Q: The target is a DUF1801 domain-containing protein from Desulfotomaculum sp.: MYTKLIIDTLETLNTFDQIVVQIDQISSELRGRYMIFKARVLLLDGTNLRIYRAWKDGLEVVYNYYWLDQNNQLIIGWDNSHEVKGISTSPHHKHMGKQNIRVASDEITLANILNVIRDKILKS
The starting antibody Fv, with VH and VL each numbered sequentially, is: VH: EVQLVESGGGLVQPDGSLRLSCAVSGYSIDERGLWNWIRQTPGKGLEWVASVSAHRPPAYNPSVKGRITISRDGSKNTFYLQMNSLRAEDTAVYYCAKSTGGFASGYFDVWGQGTLVTVSS VL: DIQLTQSPSSLSASVGDRVTITCRASKSNSKDIRYFLNWYQQKPGRAPKLLIYAASTLQSGVPSRFSGSGSGTDFTLTISSLQPEDFATYYCQQYSYPIITFGQGTKVEIK

Predicted complex (target, then binder):
């Protein structure tokens, strides 16, 4: 069950090989009923995406996707780890800039997040 | 559906050169995928030689550094292995193979039938 | 770079036997390579055929008597009930972008 979820994550990254250069810090761990997956993804423009995913009983319960510049400063972060009052998509939200300002986000899948990153990389 | 066919093998003299071709059908080499050359000898088994894709620089086994060039021609849907300064240890069956994106899944799901290269001594 | 060592180099077994082949990665970085470890079957005069990818996932069309397991640097291929068509050489392969390496192979002979 959990092996398929991790393979599906890797295959999603494979479909963005125009911008994904390397996956170089990959790990997974079963902690009780939770499967935890972490990766660092190096991107075409020298930025990187930090991935954290956790599943409980086959259902995704946590995601963190943090897109960082060449100096590891946050560009955009997407996560569902905390509820944020006043945001209609809570607990789903993204973080903007160095101040980590939280705003509403409909970008809740890894594929959607990669589409956003690809558009910014290829069109800038 | 996807098929790979090697050609260009044969007998070659030491220090000679040879170019192998892998014709691809049923899939565009300009799309997702990693295009690979893998060779096989009775003594060393399977050995990866080189890889190329539409999106990345070519990669080479260190053992062939400086003597081998992989390249691709999207208009012919074909990729190549240029081998120079050939040695006896380069005698092998050369396979071309496709992998599903390369970096994240890294397995060879489609193979050609192979072409024999013999370097005479 | 990661080197793969298979055991045994060859074996003979009877139809119906359980066969286990091991693949050990060198400790060049000690990281778990499970998601990049694959198994192939090759019959004489033929190209290799993918059996298992990501250590334990069966490729489509591969009989369920084949299974893979392992994590870290130690992996196994198991044939639960050997059939006459399983006479072949088996290879493990790993991918550590951009470098690809194969094990030396294990020849399985049917008595």
């Amino acid at each position: 069950m959990y092996t398929k979820l991790i393979i599906d994550t890797l295959e999603t990254l494979n479909t963005f090989d125009q911008i994904v250069v390397q996956i170089d810090q990959i790990s997974s761990e079963l902690r009780g009923r939770y499967m935890i997956f972490k990766a660092r993804v190096l991107l075409l423009d020298g930025t990187n995406l930090r991935i954290y995913r956790a599943w409980k009983d086959g259902l995704e319960v946590v995601y963190n996707y943090y897109w960082l510049d060449q100096n590891n400063q946050l560009i955009i972060g997407w996560d569902n780890s905390h509820e944020v009052k006043g945001i209609s998509t809570s607990p789903h939200h993204k973080h903007m800039g160095k101040q980590n300002i939280r705003v509403a986000s409909d970008e809740i899948t890894l594929a959607n997040i990669l589409n956003v990153i690809r558009d910014k990389i290829l069109k800038s | 559906e996807v098929q790979l066919v090697e050609s260009g093998g044969g007998l070659v003299q030491p220090d000679g050169s040879l170019r192998l071709s892998c014709a691809v059908s049923g899939y565009s080499i300009d799309e997702r995928g990693l295009w690979n050359w893998i060779r096989q000898t009775p003594g060393k088994g399977l050995e990866w030689v080189a890889s190329v894709s539409a999106h990345r620089p070519p990669a080479y086994n260190p053992s062939v550094k400086g003597r081998i060039t992989i390249s691709r021609d999207g208009s012919k849907n074909t990729f190549y292995l240029q081998m120079n300064s050939l040695r006896a240890e380069d005698t092998a069956v050369y396979y071309c193979a496709k992998s599903t994106g390369g970096f994240a899944s890294g397995y060879f799901d489609v193979w050609g039938q192979g072409t024999l290269v013999t370097v005479s001594s | 770079d990661i080197q793969l060592t298979q055991s045994p180099s060859s074996l003979s077994a009877s139809v119906g036997d359980r066969v286990t082949i091991t693949c050990r990665a060198s400790k060049s970085n000690s990281k778990d390579i499970r998601y990049f470890l694959n198994w192939y079957q090759q019959k004489p005069g033929r190209a290799p055929k993918l059996l298992i990818y990501a250590a334990s996932t069966l490729q489509s069309g591969v009989p369920s008597r084949f299974s893979g397991s392992g994590s870290g640097t130690d992996f196994t291929l198991t044939i639960s009930s050997l059939q006459p068509e399983d006479f072949a050489t088996y290879y493990c392969q790993q991918y550590s972008y951009p470098i690809i390496t194969f094990g030396q192979g294990t020849k399985v002979e049917i008595k």
All structures here are computer models, and every effect on binding is a prediction, not a measurement. The first mutant carries two VL substitutions, R34Y in CDR-L1 and Y53G in the framework. How does it compare with the starting design, our first baseline?

A: It ranks far worse, so the baseline stays as it is. In the baseline, VL R34 hydrogen-bonds to target S28, and VL Y53 packs against target I7. The model settles on no reliable placement for Y34 or G53, so their new contacts can't be read. Glycine has no side chain to cover I7, which may contribute, but the pair doesn't show which substitution does the harm.

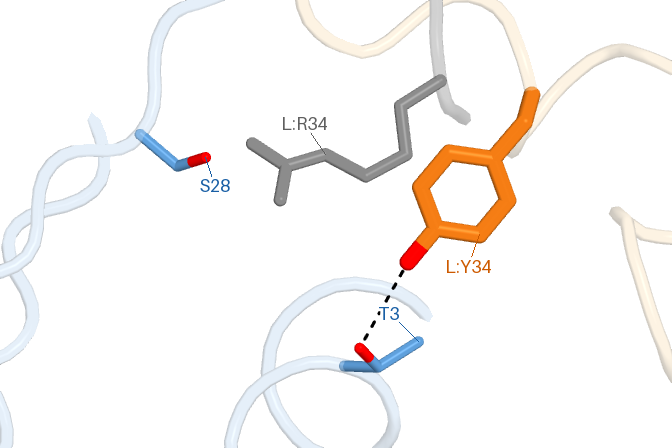
VL R34Y beside target residues T3 and S28, with the old side chain in gray, the new one in orange and the target's residues in blue. Each close-up shows one of several predicted models, with close polar atoms joined by dashes; some don't hold up in repeat predictions, and the text doesn't count them.

Q: The next mutant changes two CDR-H3 positions in VH: G102Y and S105Q. What happens?

A: Predicted affinity is about level with the baseline, which is kept. G102 only grazes target N14, while Y102 packs on target D17 and hydrogen-bonds to it. S105 gives up its hydrogen bond to N14; Q105 instead packs on target I7 and E11 and hydrogen-bonds to E11. The larger polar side chains make more contacts, yet no net gain is predicted. Perhaps the new contacts merely offset what is lost.

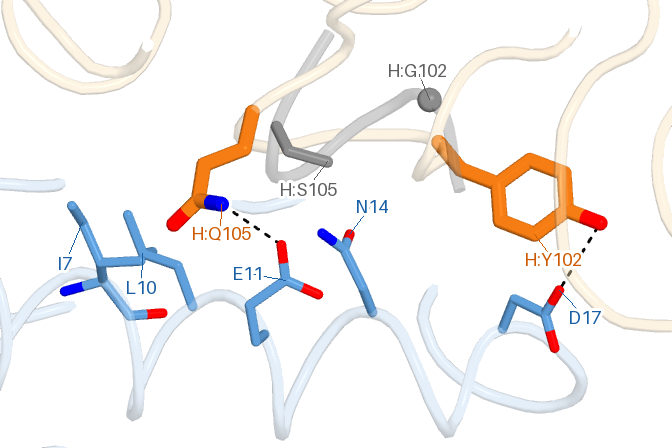
VH S105Q and G102Y with target residues I7, L10, E11, N14 and D17.

Q: Now R32S in VH CDR-H1 is combined with K31N in VL CDR-L1. Better or worse?

A: This mutant ranks better, and S32 and N31 both enter the baseline. VH R32 had packed on target T15 and D17; S32 has no steady contact of its own. In VL, K31 had only brushed target D24, whereas the N31 side chain hydrogen-bonds to the backbone of target I23, Q25 and I26 and packs on D24 and I26. Next to it, VL D32 gains a backbone-to-backbone hydrogen bond with I26. VH A104 and S105 lose their hydrogen bonds to N14. A plausible reason for the gain is that asparagine's compact, polar side chain suits this exposed stretch of backbone, though the two substitutions aren't separated.

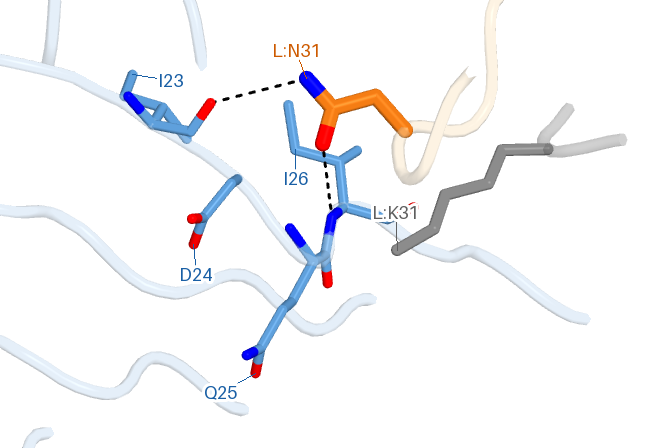
VL K31N with target residues I23, D24, Q25 and I26, the old binder laid onto the new pose.

Q: On that baseline, VH takes H55R in CDR-H2 and S105T in CDR-H3. What is predicted?

A: Another predicted gain, so R55 and T105 are carried forward. H55 already packed on target D17 and hydrogen-bonded to it. R55 forms a salt bridge with D17 and also packs on target Q18. T105 lightly touches I7, L10 and E11, where S105 had no steady contact. Elsewhere, the backbone of VH S32 now hydrogen-bonds to N14, while R56 loses a bond to the backbone of D17. Arginine's positive charge facing the negative D17 is the likeliest help, but T105 may share the credit.

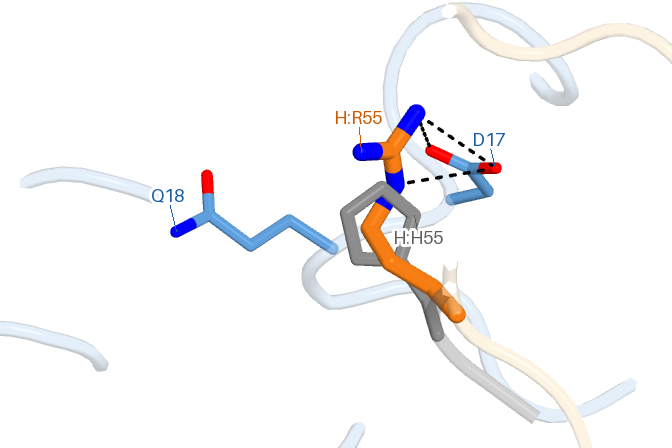
VH H55R with target residues D17 and Q18.

Q: What if VH S32R and VL N31K put back the starting residues at those two positions?

A: The mutant is predicted to impair binding, and the baseline holds. R32 packs on T15 again, but the hydrogen bond from the S32 backbone to N14 is gone. K31 only skims I26, losing N31's hydrogen bonds to the backbone of Q25 and I26. Other losses are D32's backbone bond with I26, VL Y53's packing on I7 and VL S56's hydrogen bond to target T3. Lysine's longer, charged side chain seems a poorer match for this strip of backbone than asparagine, though R32 could be contributing.

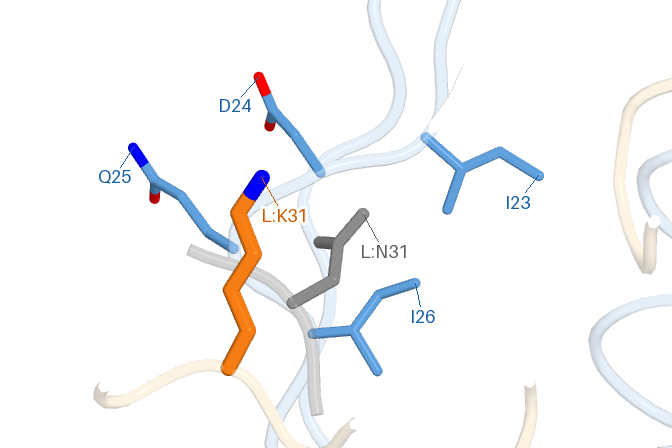
VL N31K with target residues I23, D24, Q25 and I26.

Q: The next mutant pairs T105S in VH CDR-H3 with Y97T in VL CDR-L3. Where does it land?

A: Far below the baseline in the predicted ranking, so neither substitution is kept. VL Y97 packs on target Q22; T97 finds no steady contact. S105 touches only E11, and then faintly. VH also loses the S32 backbone bond to N14 and a hydrogen bond from Y107 to E11. Some contacts appear in CDR-L1, including one between N31 and the backbone of I23, without rescuing the ranking. Losing the broad aromatic ring at 97 may be the heavier cost, but this pair can't prove it.

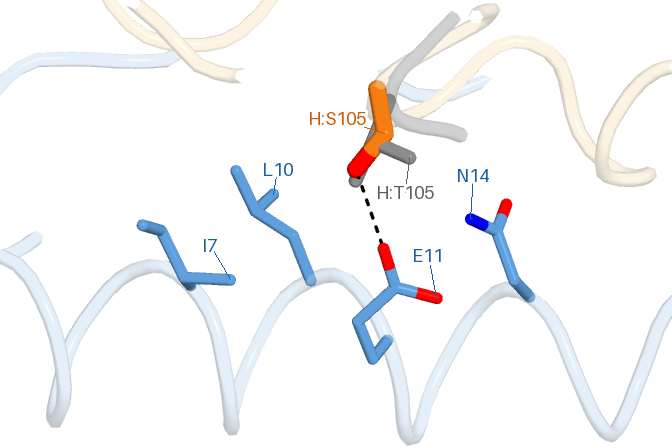
VH T105S with target residues I7, L10, E11 and N14.

Q: A54I is tried alone in VL CDR-L2. Does a larger greasy side chain help?

A: No, it ranks worse, and A54 remains. Both alanine and isoleucine pack on I7, so the direct contact survives. The differences lie nearby: VL Y35 no longer packs on T3, VL F36 no longer packs on L10, and the S32 backbone bond to N14 disappears. The added bulk may be crowding its surroundings.

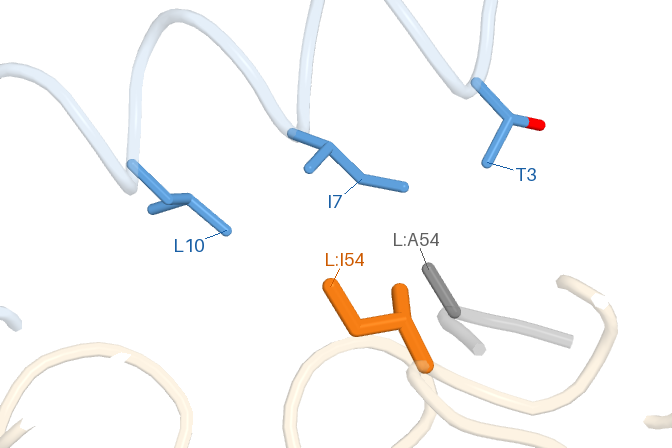
VL A54I with target residues T3, I7 and L10.

Q: Two VH charge changes come together: R56D in CDR-H2 and T100K in CDR-H3. What is the result?

A: A large predicted loss, leaving the baseline unchanged. The R56 side chain hydrogen-bonds to the backbone of target V20 and V21 and packs on V21; D56 makes no steady contact. K100 gains a salt bridge with E11, where T100 had only brushed N14. R55 picks up a bond to the backbone of V20 but stops packing on Q18. The shorter, negatively charged aspartate apparently can't stand in for arginine, and the new salt bridge doesn't make up the difference.

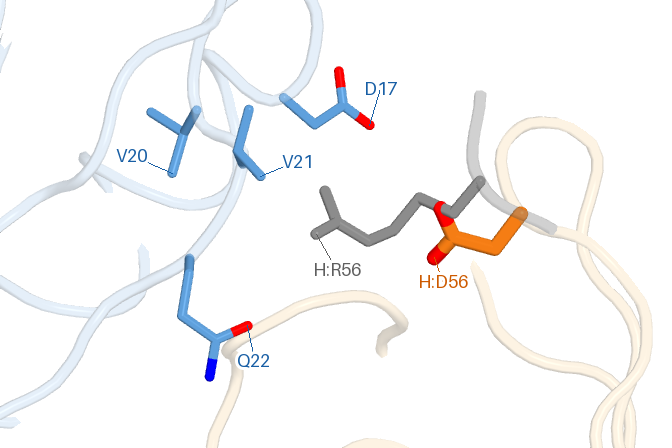
VH R56D with target residues D17, V20, V21 and Q22.

Q: How about trimming two aromatic residues, with F103V in VH CDR-H3 and Y35F in VL CDR-L1?

A: Predicted affinity is lower, and both original residues stay. V103 keeps its backbone bond to N14 and packs on N14, V20 and I23, but loses F103's packing on D17. F35 still packs on I6 and S28 and adds L10 and I26, yet it loses contact with T3 and the hydrogen bond to S28. Valine is smaller and phenylalanine lacks tyrosine's hydroxyl; either change could account for the loss.

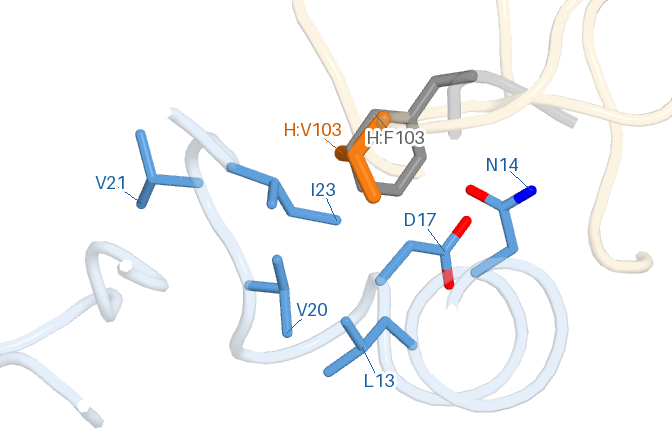
VH F103V with target residues L13, N14, D17, V20, V21 and I23.

Q: Y97R is made on its own in VL CDR-L3. What does it do?

A: It ranks far worse, and Y97 is retained. Tyrosine packs on Q22, while arginine only grazes V20, V21 and Q22. VH R56 also exchanges its bond to the backbone of V21 for one to D17, and the S32 backbone bond to N14 is lost. With nothing else substituted, the loss traces to this position, which seems to favor an aromatic ring over a long charged chain.

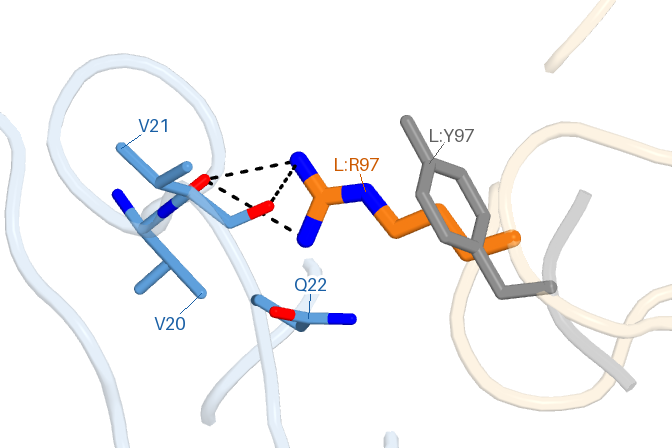
VL Y97R with target residues V20, V21 and Q22.

Q: And N31L, also alone, in VL CDR-L1?

A: It is predicted to impair binding, so N31 stays. L31 still packs on I26, but it drops the packing on D24 and the hydrogen bonds to the backbone of Q25 and I26. D32's backbone bond with I26 goes too. Leucine's side chain can't hydrogen-bond, which probably explains much of the loss.

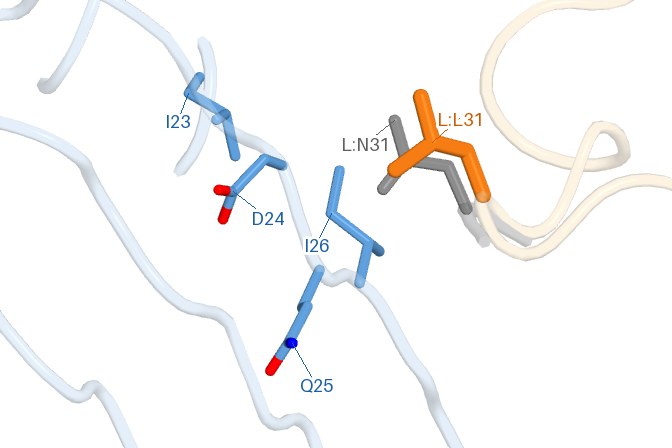
VL N31L with target residues I23, D24, Q25 and I26.

Q: VH now takes R56F in CDR-H2 with A104P in CDR-H3. What is the prediction?

A: A steep drop in the ranking; the baseline is untouched. R56 has its bonds to the backbone of V20 and V21, and A104 packs on L10 and N14. Neither new residue is placed reliably, so the contacts can't explain the result. Phenylalanine does lack arginine's charge and hydrogen-bonding ability, but proline may be equally at fault.

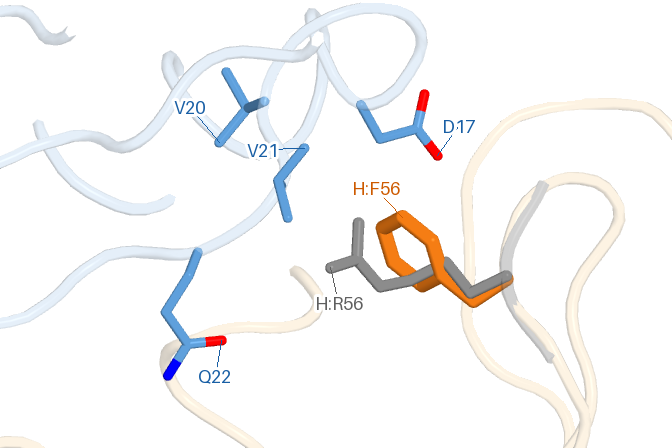
VH R56F, laid onto the earlier design's pose, with target residues D17, V20, V21 and Q22.

Q: T57L is a single substitution in VL CDR-L2. Does it matter?

A: It is predicted to improve binding, and L57 joins the baseline. T57 barely reached target T3 and K4; L57 packs on both, and on I7. VL Y35 also gains packing on I7, while Y53 loses its own and S56 loses its hydrogen bond to T3. Leucine's larger, greasier side chain likely suits the surface around I7.

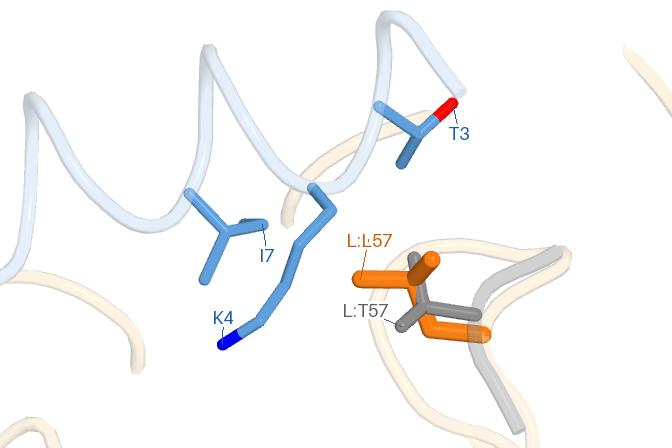
VL T57L with target residues T3, K4 and I7.

Q: Two VL tyrosines change together: Y35F in CDR-L1 and Y97S in CDR-L3. What follows?

A: Predicted affinity is far lower, so both tyrosines stay. F35 keeps Y35's packing on T3, I6, I7 and S28 and adds I26, but loses the hydrogen bond to S28. Y97, by now only lightly touching V21 and Q22, becomes a serine with no steady contact. Several VH contacts with N14 vanish as well. The missing ring at 97 and the missing hydroxyl at 35 are both plausible causes.

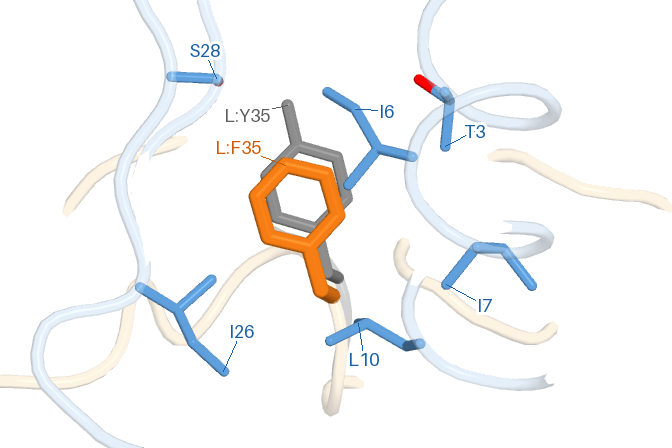
VL Y35F with target residues T3, I6, I7, L10, I26 and S28.

Q: What about A104P in VH CDR-H3 with D32Q in VL CDR-L1?

A: This mutant ranks far worse, and the baseline stands. A104 packs on L10 and N14, whereas P104 packs on I23 instead. Q32 keeps D32's hydrogen bond to S28 but loses the backbone bond with I26. The backbone bonds from VH S32 and G101 to N14 go too. Proline's extra bulk may disturb CDR-H3, but the contacts don't settle which substitution matters more.

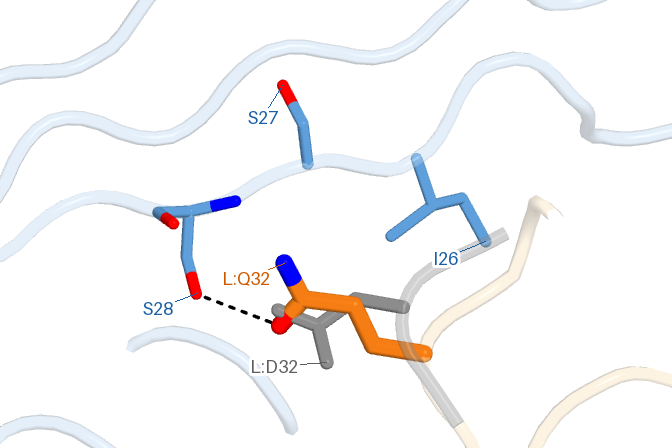
VL D32Q with target residues I26, S27 and S28.

Q: Which design is best overall?

A: The baseline as it now stands, with R32S, H55R and S105T in VH and K31N and T57L in VL. Its predicted affinity is far higher than the starting design's.
Best design, VH and VL: VH: EVQLVESGGGLVQPDGSLRLSCAVSGYSIDESGLWNWIRQTPGKGLEWVASVSARRPPAYNPSVKGRITISRDGSKNTFYLQMNSLRAEDTAVYYCAKSTGGFATGYFDVWGQGTLVTVSS VL: DIQLTQSPSSLSASVGDRVTITCRASKSNSNDIRYFLNWYQQKPGRAPKLLIYAASLLQSGVPSRFSGSGSGTDFTLTISSLQPEDFATYYCQQYSYPIITFGQGTKVEIK

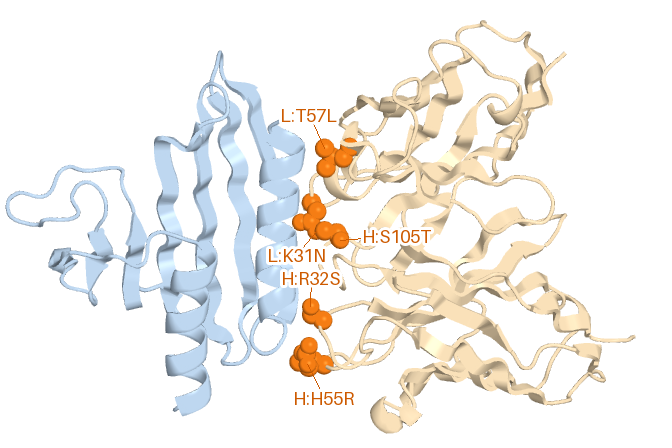
The whole final complex, target in pale blue and binder in pale orange, with the side chains that differ from the start as orange spheres.

Q: So what does this target want from a binder?

A: The predictions favor a different chemistry for each patch. Around I7 on the target's helix, VL 57 does well with a greasy leucine, while VL 54 should stay small. Along the backbone from I23 to I26, VL 31 needs a compact polar side chain: leucine alone ranks worse, and lysine does so in a pair. At VL 97, keep tyrosine; arginine alone is far worse, and threonine and serine fail in pairs.

On the VH side, arginine at 55 suits the acidic D17, and arginine at 56 suits the backbone of V20 and V21, though both were tested only in pairs. The same doubt covers keeping F103 and A104 in VH and Y35, D32, R34 and Y53 in VL. Serine at VH 32 is favored too, perhaps through its backbone bond to N14, which is missing from many of the lower-ranked mutants. Above all, avoid counting a new contact as a gain: the K100 salt bridge and the added bonds of Y102 and Q105 brought no predicted improvement.